# Tuning an antibody Fv against ribosomal protein eS12

The target is small ribosomal subunit protein eS12: MAEEGIAAGGVMDVNTALQEVLKTALIHDGLARGIREAAKALDKRQAHLCVLASNCDEPMYVKLVEALCAEHQINLIKVDDNKKLGEWVGLCKIDREGKPRKVVGCSCVVVKDYGKESQAKDVIEEYFKCKK

The starting binder is an antibody Fv: VH: EVQLQQSGPELVQPGASVKISCKTSGYTFTSYYMHWVKQSHGKSLEWIGGIRPGDGSTSYKQSFKDKATLTVDKSSSTAYMELNSLTSEDSAVYYCATALFRYWGQGTLVTVSA VL: DILLTQSPAILSVSPGERVSFSCRASQSVLFLLHWFQQRINGSPRLLIEYTDDLLSGIPSRFSGSGSGTDFTLTINSVESEDIADYYCQQSFQLPRTFGSGTKLEIK

Computed backbone of the complex, before any changes:
Amino acid sequence: MAEEGIAAGGVMDVNTALQEVLKTALIHDGLARGIREAAKALDKRQAHLCVLASNCDEPMYVKLVEALCAEHQINLIKVDDNKKLGEWVGLCKIDREGKPRKVVGCSCVVVKDYGKESQAKDVIEEYFKCKK
Amino acid sequence: EVQLQQSGPELVQPGASVKISCKTSGYTFTSYYMHWVKQSHGKSLEWIGGIRPGDGSTSYKQSFKDKATLTVDKSSSTAYMELNSLTSEDSAVYYCATALFRYWGQGTLVTVSA
Amino acid sequence: DILLTQSPAILSVSPGERVSFSCRASQSVLFLLHWFQQRINGSPRLLIEYTDDLLSGIPSRFSGSGSGTDFTLTINSVESEDIADYYCQQSFQLPRTFGSGTKLEIK
């Protein structure tokens, strides 16, 4: 068993760590974004972490993701808001000028490759060790 | 280059058992579920069950739970299915398949004679 | 168990024609519907996974569409090598189930 926030100077909450892990994975092209791509990555055993928005109103998709995570023993964490998840993982439409036009909600994201080692990744891994 | 090589055809008497092998090469054996599928002559495909080679855990269609036993030998990258208490209704071609059904064995004909 | 019903049981077409195979599920399988080809004396061959994802090495004349309970496999211009049985399969839940099959014949 490991303690969260062990060092006073190194404390990072799980929500902040999650955002950083997702951004790092995105930069390294290590995310599967959206329910279809996430489910495929889970099926193919490419996943290390699954993030599911709790405000998803599609109960069959939620059932599917939860079943796949349980079947393949993939760590699952829920977040409150699919629009925030979409922002964190860069789901926006890019116009001709390269500017984001609109943030698209994302109900599910899978991390296939964390990219690099980080304090944020360590926080997430310790969170799941304590939770079991 | 992925190959699933099944054991040859079996002619058996009612009440007997048969064990079909599926030897694999060209991929990492423990990375994927191994599935077994039955096809009676002129009929559709029927999923029997699957086994996770890394830990040996199994899942069966309910109708095959007392009929089939799935095992693996990791050292030889070989999966096995044993069918017991054979009847004429068990006469069929049996396939192994893996990697989300991307790779299939050639099939093993089991014939249960009267 | 999820029942997959394929129609028609037999399709008979001329070379070069467009043909469509229907698969209907007894309940939603979302997008977890896959298509297989089985030639005479052959093993099943995966053509399309997840409704419309064409496998590497499968000719582009094959395509898939649909969602939920209604799915379609299409061959844009049938060739003689396409003579086979075609099956749909769902991976939404256990037990995995296959459709009843459609036989393609070339006139």

The site is mostly helical. One stretch of the target presents Ile35, Arg36, Ala39, Lys40, Asp43 and Lys44, with Arg45 in the adjoining loop. Another presents Met60, Tyr61, Lys63, Leu64, Ala70, Glu71 and His72, followed by Gln73 in a loop.

All structures and outcomes here are computed rather than measured, so real binding may differ. Residues are numbered sequentially along each chain, and binder residues are marked heavy-chain or light-chain. Each mutant is built on the running best and compared with it.

## Light-chain S28D + L32I + Q93E

In light-chain CDR1, Ser28 rests against target Met60 and Leu32 against target Leu64. Light-chain Gln93, in CDR3, has no steady partner. Are these swaps good or bad for binding?

Result: Bad. Predicted binding is weaker, and the starting design stays the running best.

The mutant cannot be placed reliably on the target. An acid beside Met60 or a differently branched side chain against Leu64 might fit poorly, but the swaps cannot be judged separately.

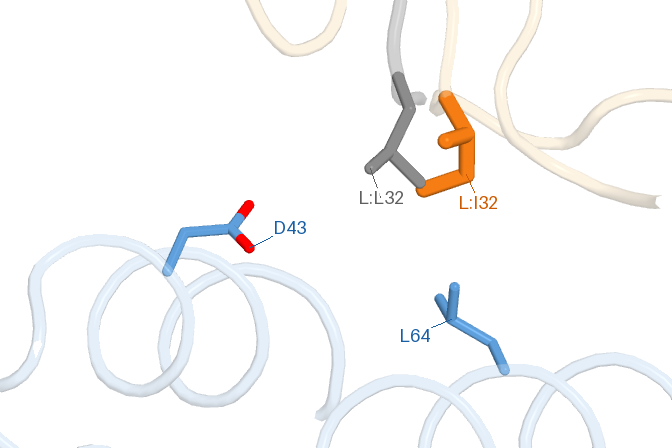
Light-chain L32I with target Asp43 and Leu64, showing the old side chain in gray, the new one in orange and target residues in blue. In every panel, a dashed line is a polar contact in that particular model; the discussion ignores those that don't recur across predictions.

## Light-chain Y50Q

Light-chain Tyr50, in CDR2, lies against target Lys40 and Lys44, hydrogen-bonds to Asp43 and makes a backbone hydrogen bond with Arg36. Does glutamine here strengthen binding?

Result: No, predicted binding gets much weaker.

No dependable binding position emerges. Glutamine can form hydrogen bonds, but it probably cannot replace a broad ring that lies along lysine side chains while holding a hydroxyl out to Asp43.

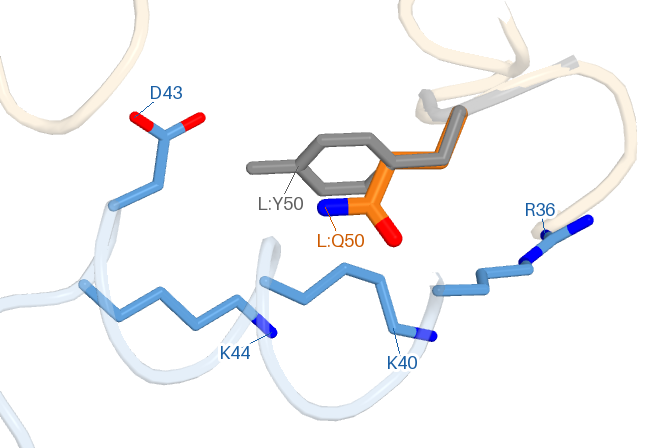
Light-chain Y50Q overlaid on the earlier pose, with target Arg36, Lys40, Asp43 and Lys44.

## Heavy-chain L100E

Heavy-chain Leu100, in CDR3, leans on target Lys44. True or false: swapping it for glutamate changes binding very little.

Result: False; predicted binding improves, and L100E joins the running best.

Glu100 sits near target Asp43, a pairing of like charges that does not explain the gain. A polar side chain may simply suit this charged patch better than leucine does.

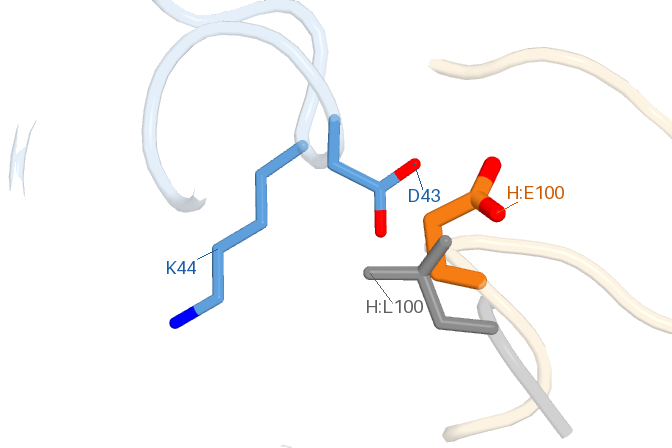
Heavy-chain L100E with target Asp43 and Lys44.

## Light-chain L32M

Light-chain Leu32 touches target Leu64. How would you characterise the effect of methionine here?

Result: Favourable. Binding is predicted to improve, and L32M is carried forward.

Met32 keeps the Leu64 contact, and light-chain Gln93 gains a hydrogen bond to target Lys63. Methionine is hydrophobic but unbranched and flexible, which may let the surfaces settle together more comfortably.

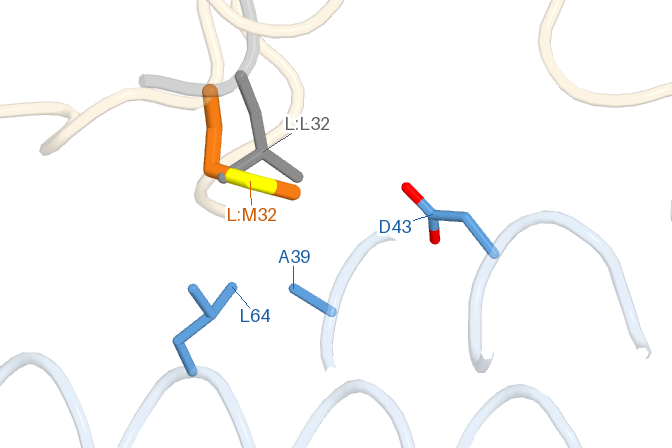
Light-chain L32M with target Ala39, Asp43 and Leu64.

## Heavy-chain R52L + light-chain E49W + D53Y

Heavy-chain Arg52, in CDR2, hydrogen-bonds to the backbone of target Glu71, touches Gln73 and sits near the like charge of Arg45. Light-chain Glu49, in the framework, forms a salt bridge with target Lys44, while light-chain Asp53 pairs with Arg36 and Lys40. Good or bad for binding?

Result: Bad, by a large predicted margin.

The mutant's placement becomes uncertain. Trading charges for bulky neutral groups probably leaves the target's basic helix short of partners, though no single swap can be blamed.

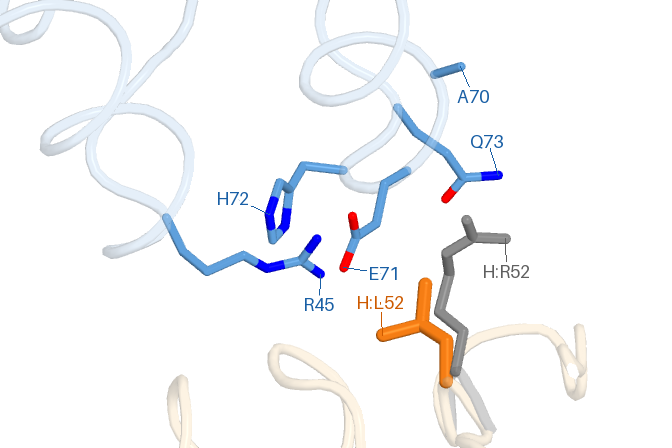
Heavy-chain R52L overlaid on the earlier pose, with target Arg45, Glu71 and Gln73.

## Heavy-chain Y32F + D55Y + light-chain F31R

Heavy-chain Tyr32 rests against target Arg45, and heavy-chain Asp55 hydrogen-bonds to Gln73. Light-chain Phe31, in CDR1, nestles among target Ile35, Arg36, Ala39 and Leu64. Do these swaps strengthen binding?

Result: No, binding is expected to be far weaker.

There is no trustworthy arrangement to inspect. An arginine in a largely nonpolar spot beside target Arg36 is a plausible cause, but the heavy-chain swaps may contribute.

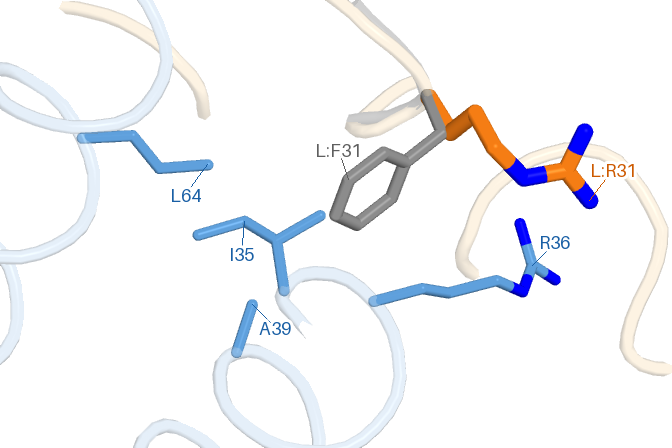
Light-chain F31R overlaid on the earlier pose, with target Ile35, Arg36, Ala39 and Leu64.

## Light-chain F31K

Here only light-chain Phe31 changes, giving up its ring among target Ile35, Arg36, Ala39 and Leu64. True or false: lysine makes very little difference to binding.

Result: False; predicted binding deteriorates sharply.

This swap alone leaves the binder without a clear position on the target. The spot probably needs a wholly nonpolar side chain, and lysine's charge would also sit uneasily beside Arg36.

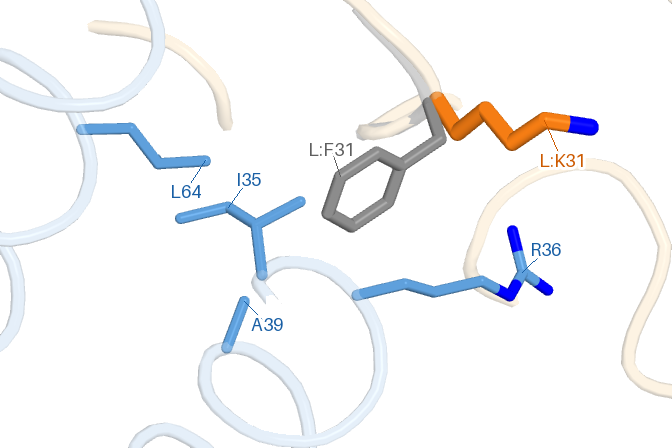
Light-chain F31K overlaid on the earlier pose, with target Ile35, Arg36, Ala39 and Leu64.

## Heavy-chain T30R + R102W + light-chain D53G

Heavy-chain Thr30 grazes target Arg45, and heavy-chain Arg102 lies near the like charge of Lys44. Light-chain Asp53 forms salt bridges with target Arg36 and Lys40. What is the effect of these swaps?

Result: Unfavourable. Predicted binding suffers.

None of the new residues holds a steady contact. Heavy-chain Tyr32 also lets go of target Arg45, light-chain Phe31 of Ile35, and light-chain Gln93 of Lys63. The lost salt bridges are a likely factor, although D53G is not tested alone.

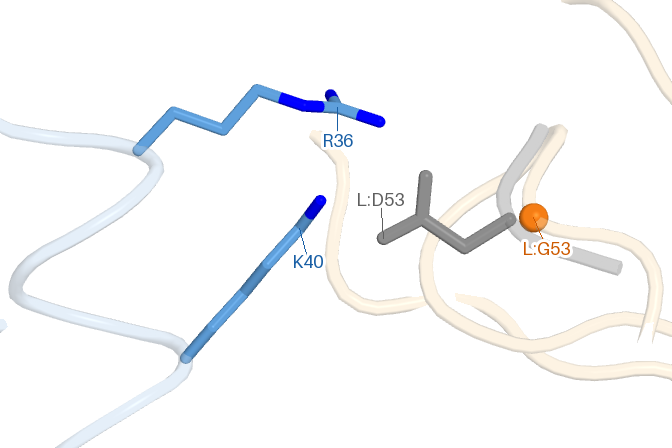
Light-chain D53G with target Arg36 and Lys40.

## Heavy-chain S57G

Heavy-chain Ser57, in CDR2, makes no lasting contact with the target. Is glycine good or bad for binding?

Result: Neither. Predicted binding is about the same, so Ser57 stays.

Gly57 finds no partner either, which suggests that this position lies outside the working interface.

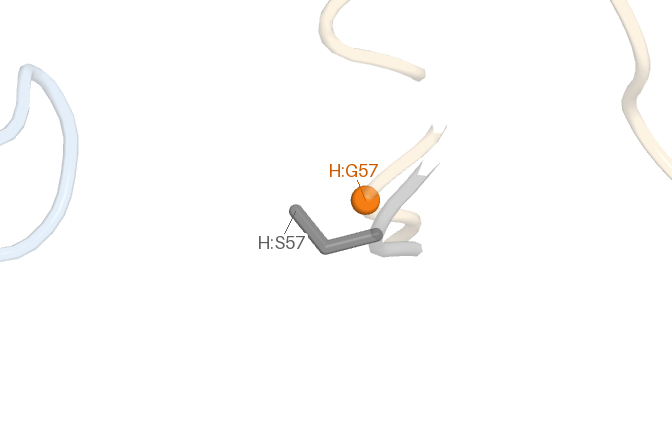
Heavy-chain S57G, with no target residue close enough to draw.

## Heavy-chain R102K

Heavy-chain Arg102, in CDR3, holds its positive charge near target Lys44. Does lysine strengthen binding?

Result: No, predicted binding stays about the same, and the swap is not kept.

Lys102 has no steady target contact. It keeps the positive charge and adds no interaction, which may be why little changes.

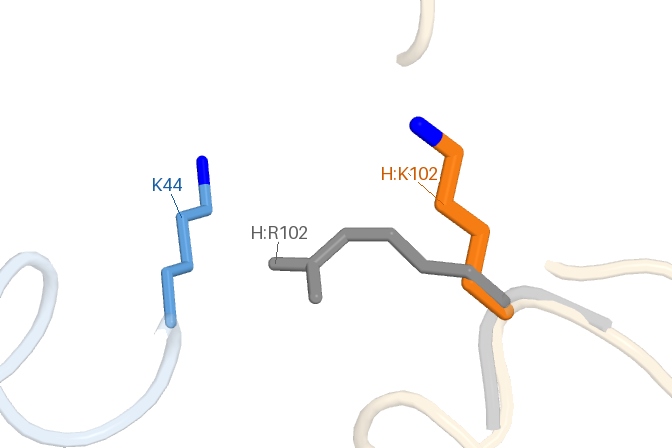
Heavy-chain R102K with target Lys44.

## Heavy-chain Y32L

Heavy-chain Tyr32, in CDR1, lies against target Arg45. True or false: leucine here changes binding very little.

Result: True, as predicted. The running best keeps Tyr32.

Leu32 loses touch with the target, and heavy-chain Ser31 loses its backbone hydrogen bond with Arg45. However, heavy-chain Tyr33 now meets Arg45, and heavy-chain Glu100 leaves target Asp43 to form a salt bridge with that arginine. Light-chain Phe31 trades target Ile35 for Lys40. The gains and losses appear to cancel.

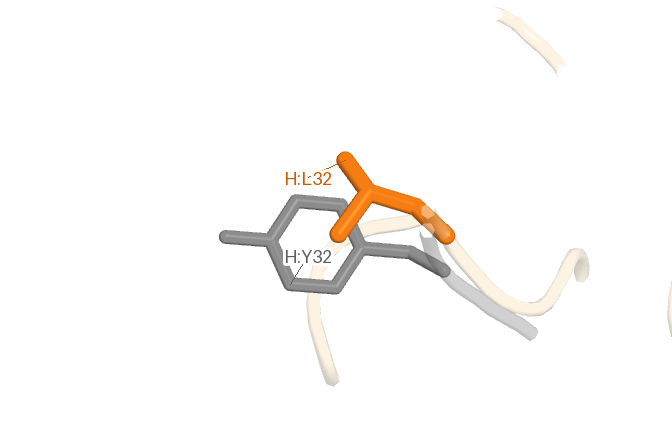
Heavy-chain Y32L with the old binder overlaid on the new pose and no target residue close enough to draw.

## Light-chain F31Y

This swap adds a hydroxyl to light-chain Phe31, whose ring contacts target Ile35, Arg36, Ala39 and Leu64. How would you characterise its effect?

Result: Strongly unfavourable. Predicted binding falls a long way.

Tyr31 hydrogen-bonds to the backbone of Ile35 and Arg36 and still leans on Arg36, but loses Ala39 and Leu64. Accommodating the hydroxyl seems to pull the ring from its nonpolar seat, and the new hydrogen bonds do not make up for it.

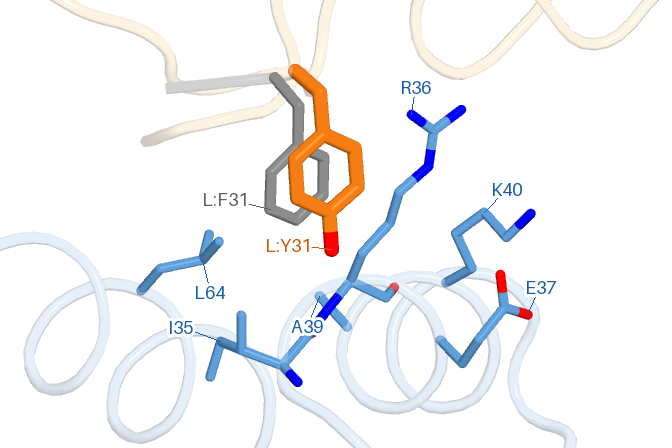
Light-chain F31Y with target Ile35, Arg36, Ala39 and Leu64.

## Heavy-chain Y33F + E100R + R102A

Heavy-chain Tyr33 only brushes target Glu71. Heavy-chain Glu100 touches target Asp43 and lies near the negative charges of both Asp43 and Glu71, while heavy-chain Arg102 is near Lys44. Good or bad for binding?

Result: Good. Predicted binding improves, and all three swaps enter the running best.

Phe33 settles against Glu71, Arg100 lies along Asp43 and Lys44, and Ala102 has no steady contact. Relief of like-charge pairings and closer packing may both help, but the credit cannot be divided. Both glutamate and arginine feature in gains at position 100, so length and polarity may matter more there than the sign of the charge.

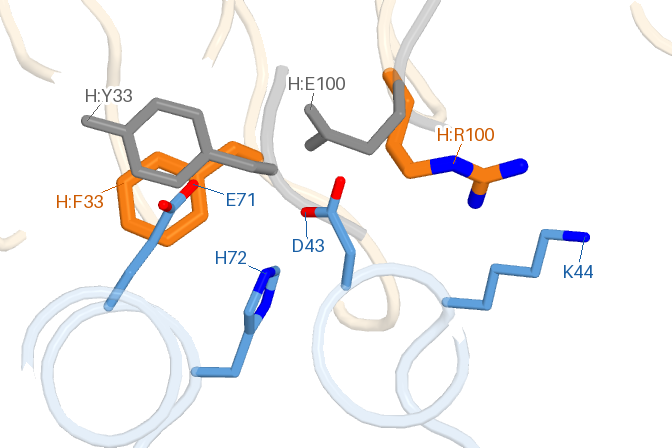
Heavy-chain E100R + Y33F with target Asp43, Lys44, Glu71 and His72.

## Heavy-chain F33W + light-chain F31Q + F92Y

Heavy-chain Phe33 rests on target Glu71. Light-chain Phe31 now contacts target Arg36, Ala39 and Leu64, and light-chain Phe92, in CDR3, covers Met60, Lys63 and Leu64. Do these swaps strengthen binding?

Result: No, predicted binding gets much weaker.

Trp33 only skims Glu71, and Tyr92 keeps just Met60. Gln31 touches and hydrogen-bonds to Tyr61 and Arg36, the latter through its backbone, but leaves Ala39 and Leu64. Elsewhere, heavy-chain Arg52 and Asp55 lose target Gln73, and light-chain Tyr50 gains Lys44 but loses its backbone bond with Arg36. The outcome fits the other polar swaps at light-chain position 31, though all three changes could contribute.

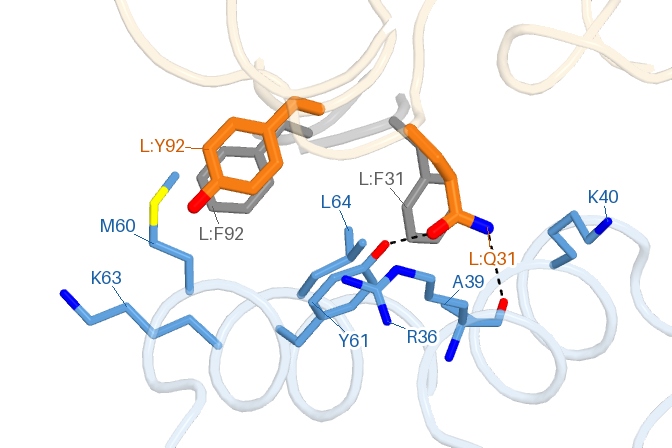
Light-chain F31Q + F92Y with target Arg36, Ala39, Met60, Tyr61, Lys63 and Leu64.

## Light-chain M32S + Q93M + R96Y

Light-chain Met32 touches target Leu64. In light-chain CDR3, Gln93 grazes target Lys63 and Arg96 forms a salt bridge with Glu71. True or false: these swaps change binding very little.

Result: False; predicted binding deteriorates greatly.

The binder adopts a different pose. Ser32 and Tyr96 have no steady partners, and Met93 just reaches target Asp29 and Arg33. Losing a hydrophobic contact and a salt bridge together probably unseats it.

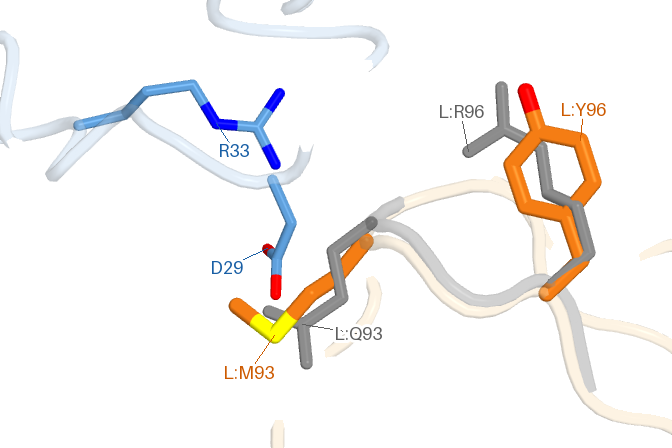
Light-chain Q93M + R96Y with the old binder overlaid on the new pose, alongside target Asp29 and Arg33.

## The best design

The overall best carries heavy-chain Y33F + L100R + R102A and light-chain L32M. It is predicted to bind far better than the starting design, with moderate confidence in the modelled interface.

Its sequence is: VH: EVQLQQSGPELVQPGASVKISCKTSGYTFTSYFMHWVKQSHGKSLEWIGGIRPGDGSTSYKQSFKDKATLTVDKSSSTAYMELNSLTSEDSAVYYCATARFAYWGQGTLVTVSA VL: DILLTQSPAILSVSPGERVSFSCRASQSVLFMLHWFQQRINGSPRLLIEYTDDLLSGIPSRFSGSGSGTDFTLTINSVESEDIADYYCQQSFQLPRTFGSGTKLEIK

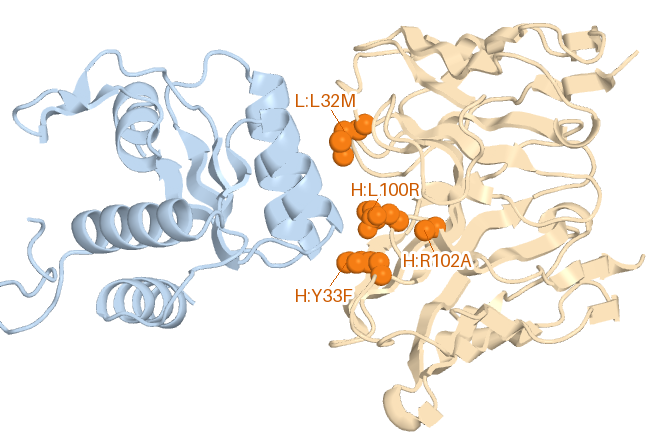
The final complex, with the target in pale blue, the binder in pale orange and side chains that differ from the start as orange spheres.

## What this target wants

The predictions favour nonpolar side chains around target Ala39, Met60 and Leu64: light-chain Phe31 and Met32, alongside Leu30 and Phe92. Phe31 has the strongest support, since every replacement tried is predicted to do much worse, even tyrosine.

Along the target's basic helix, they favour light-chain Tyr50, with its ring against Lys40 and its hydrogen bond to Asp43. Light-chain Glu49, Asp52 and Asp53 supply acidic partners for Lys44, Arg36 and Lys40, although none is tested alone.

Near target Asp43 and Lys44, a long polar side chain at heavy-chain position 100 is favoured, with arginine best in combination with Phe33 and Ala102. Around target Glu71 and Gln73, the best design uses heavy-chain Phe33 for packing, heavy-chain Arg52 and Asp55 for hydrogen bonds, and light-chain Arg96 for a salt bridge. Heavy-chain positions 32, 57 and 102 tolerate the single swaps tried.

The predictions argue against polar or charged groups at light-chain position 31, giving up the ring of light-chain Tyr50, and stripping away salt bridges, even when larger side chains take their place.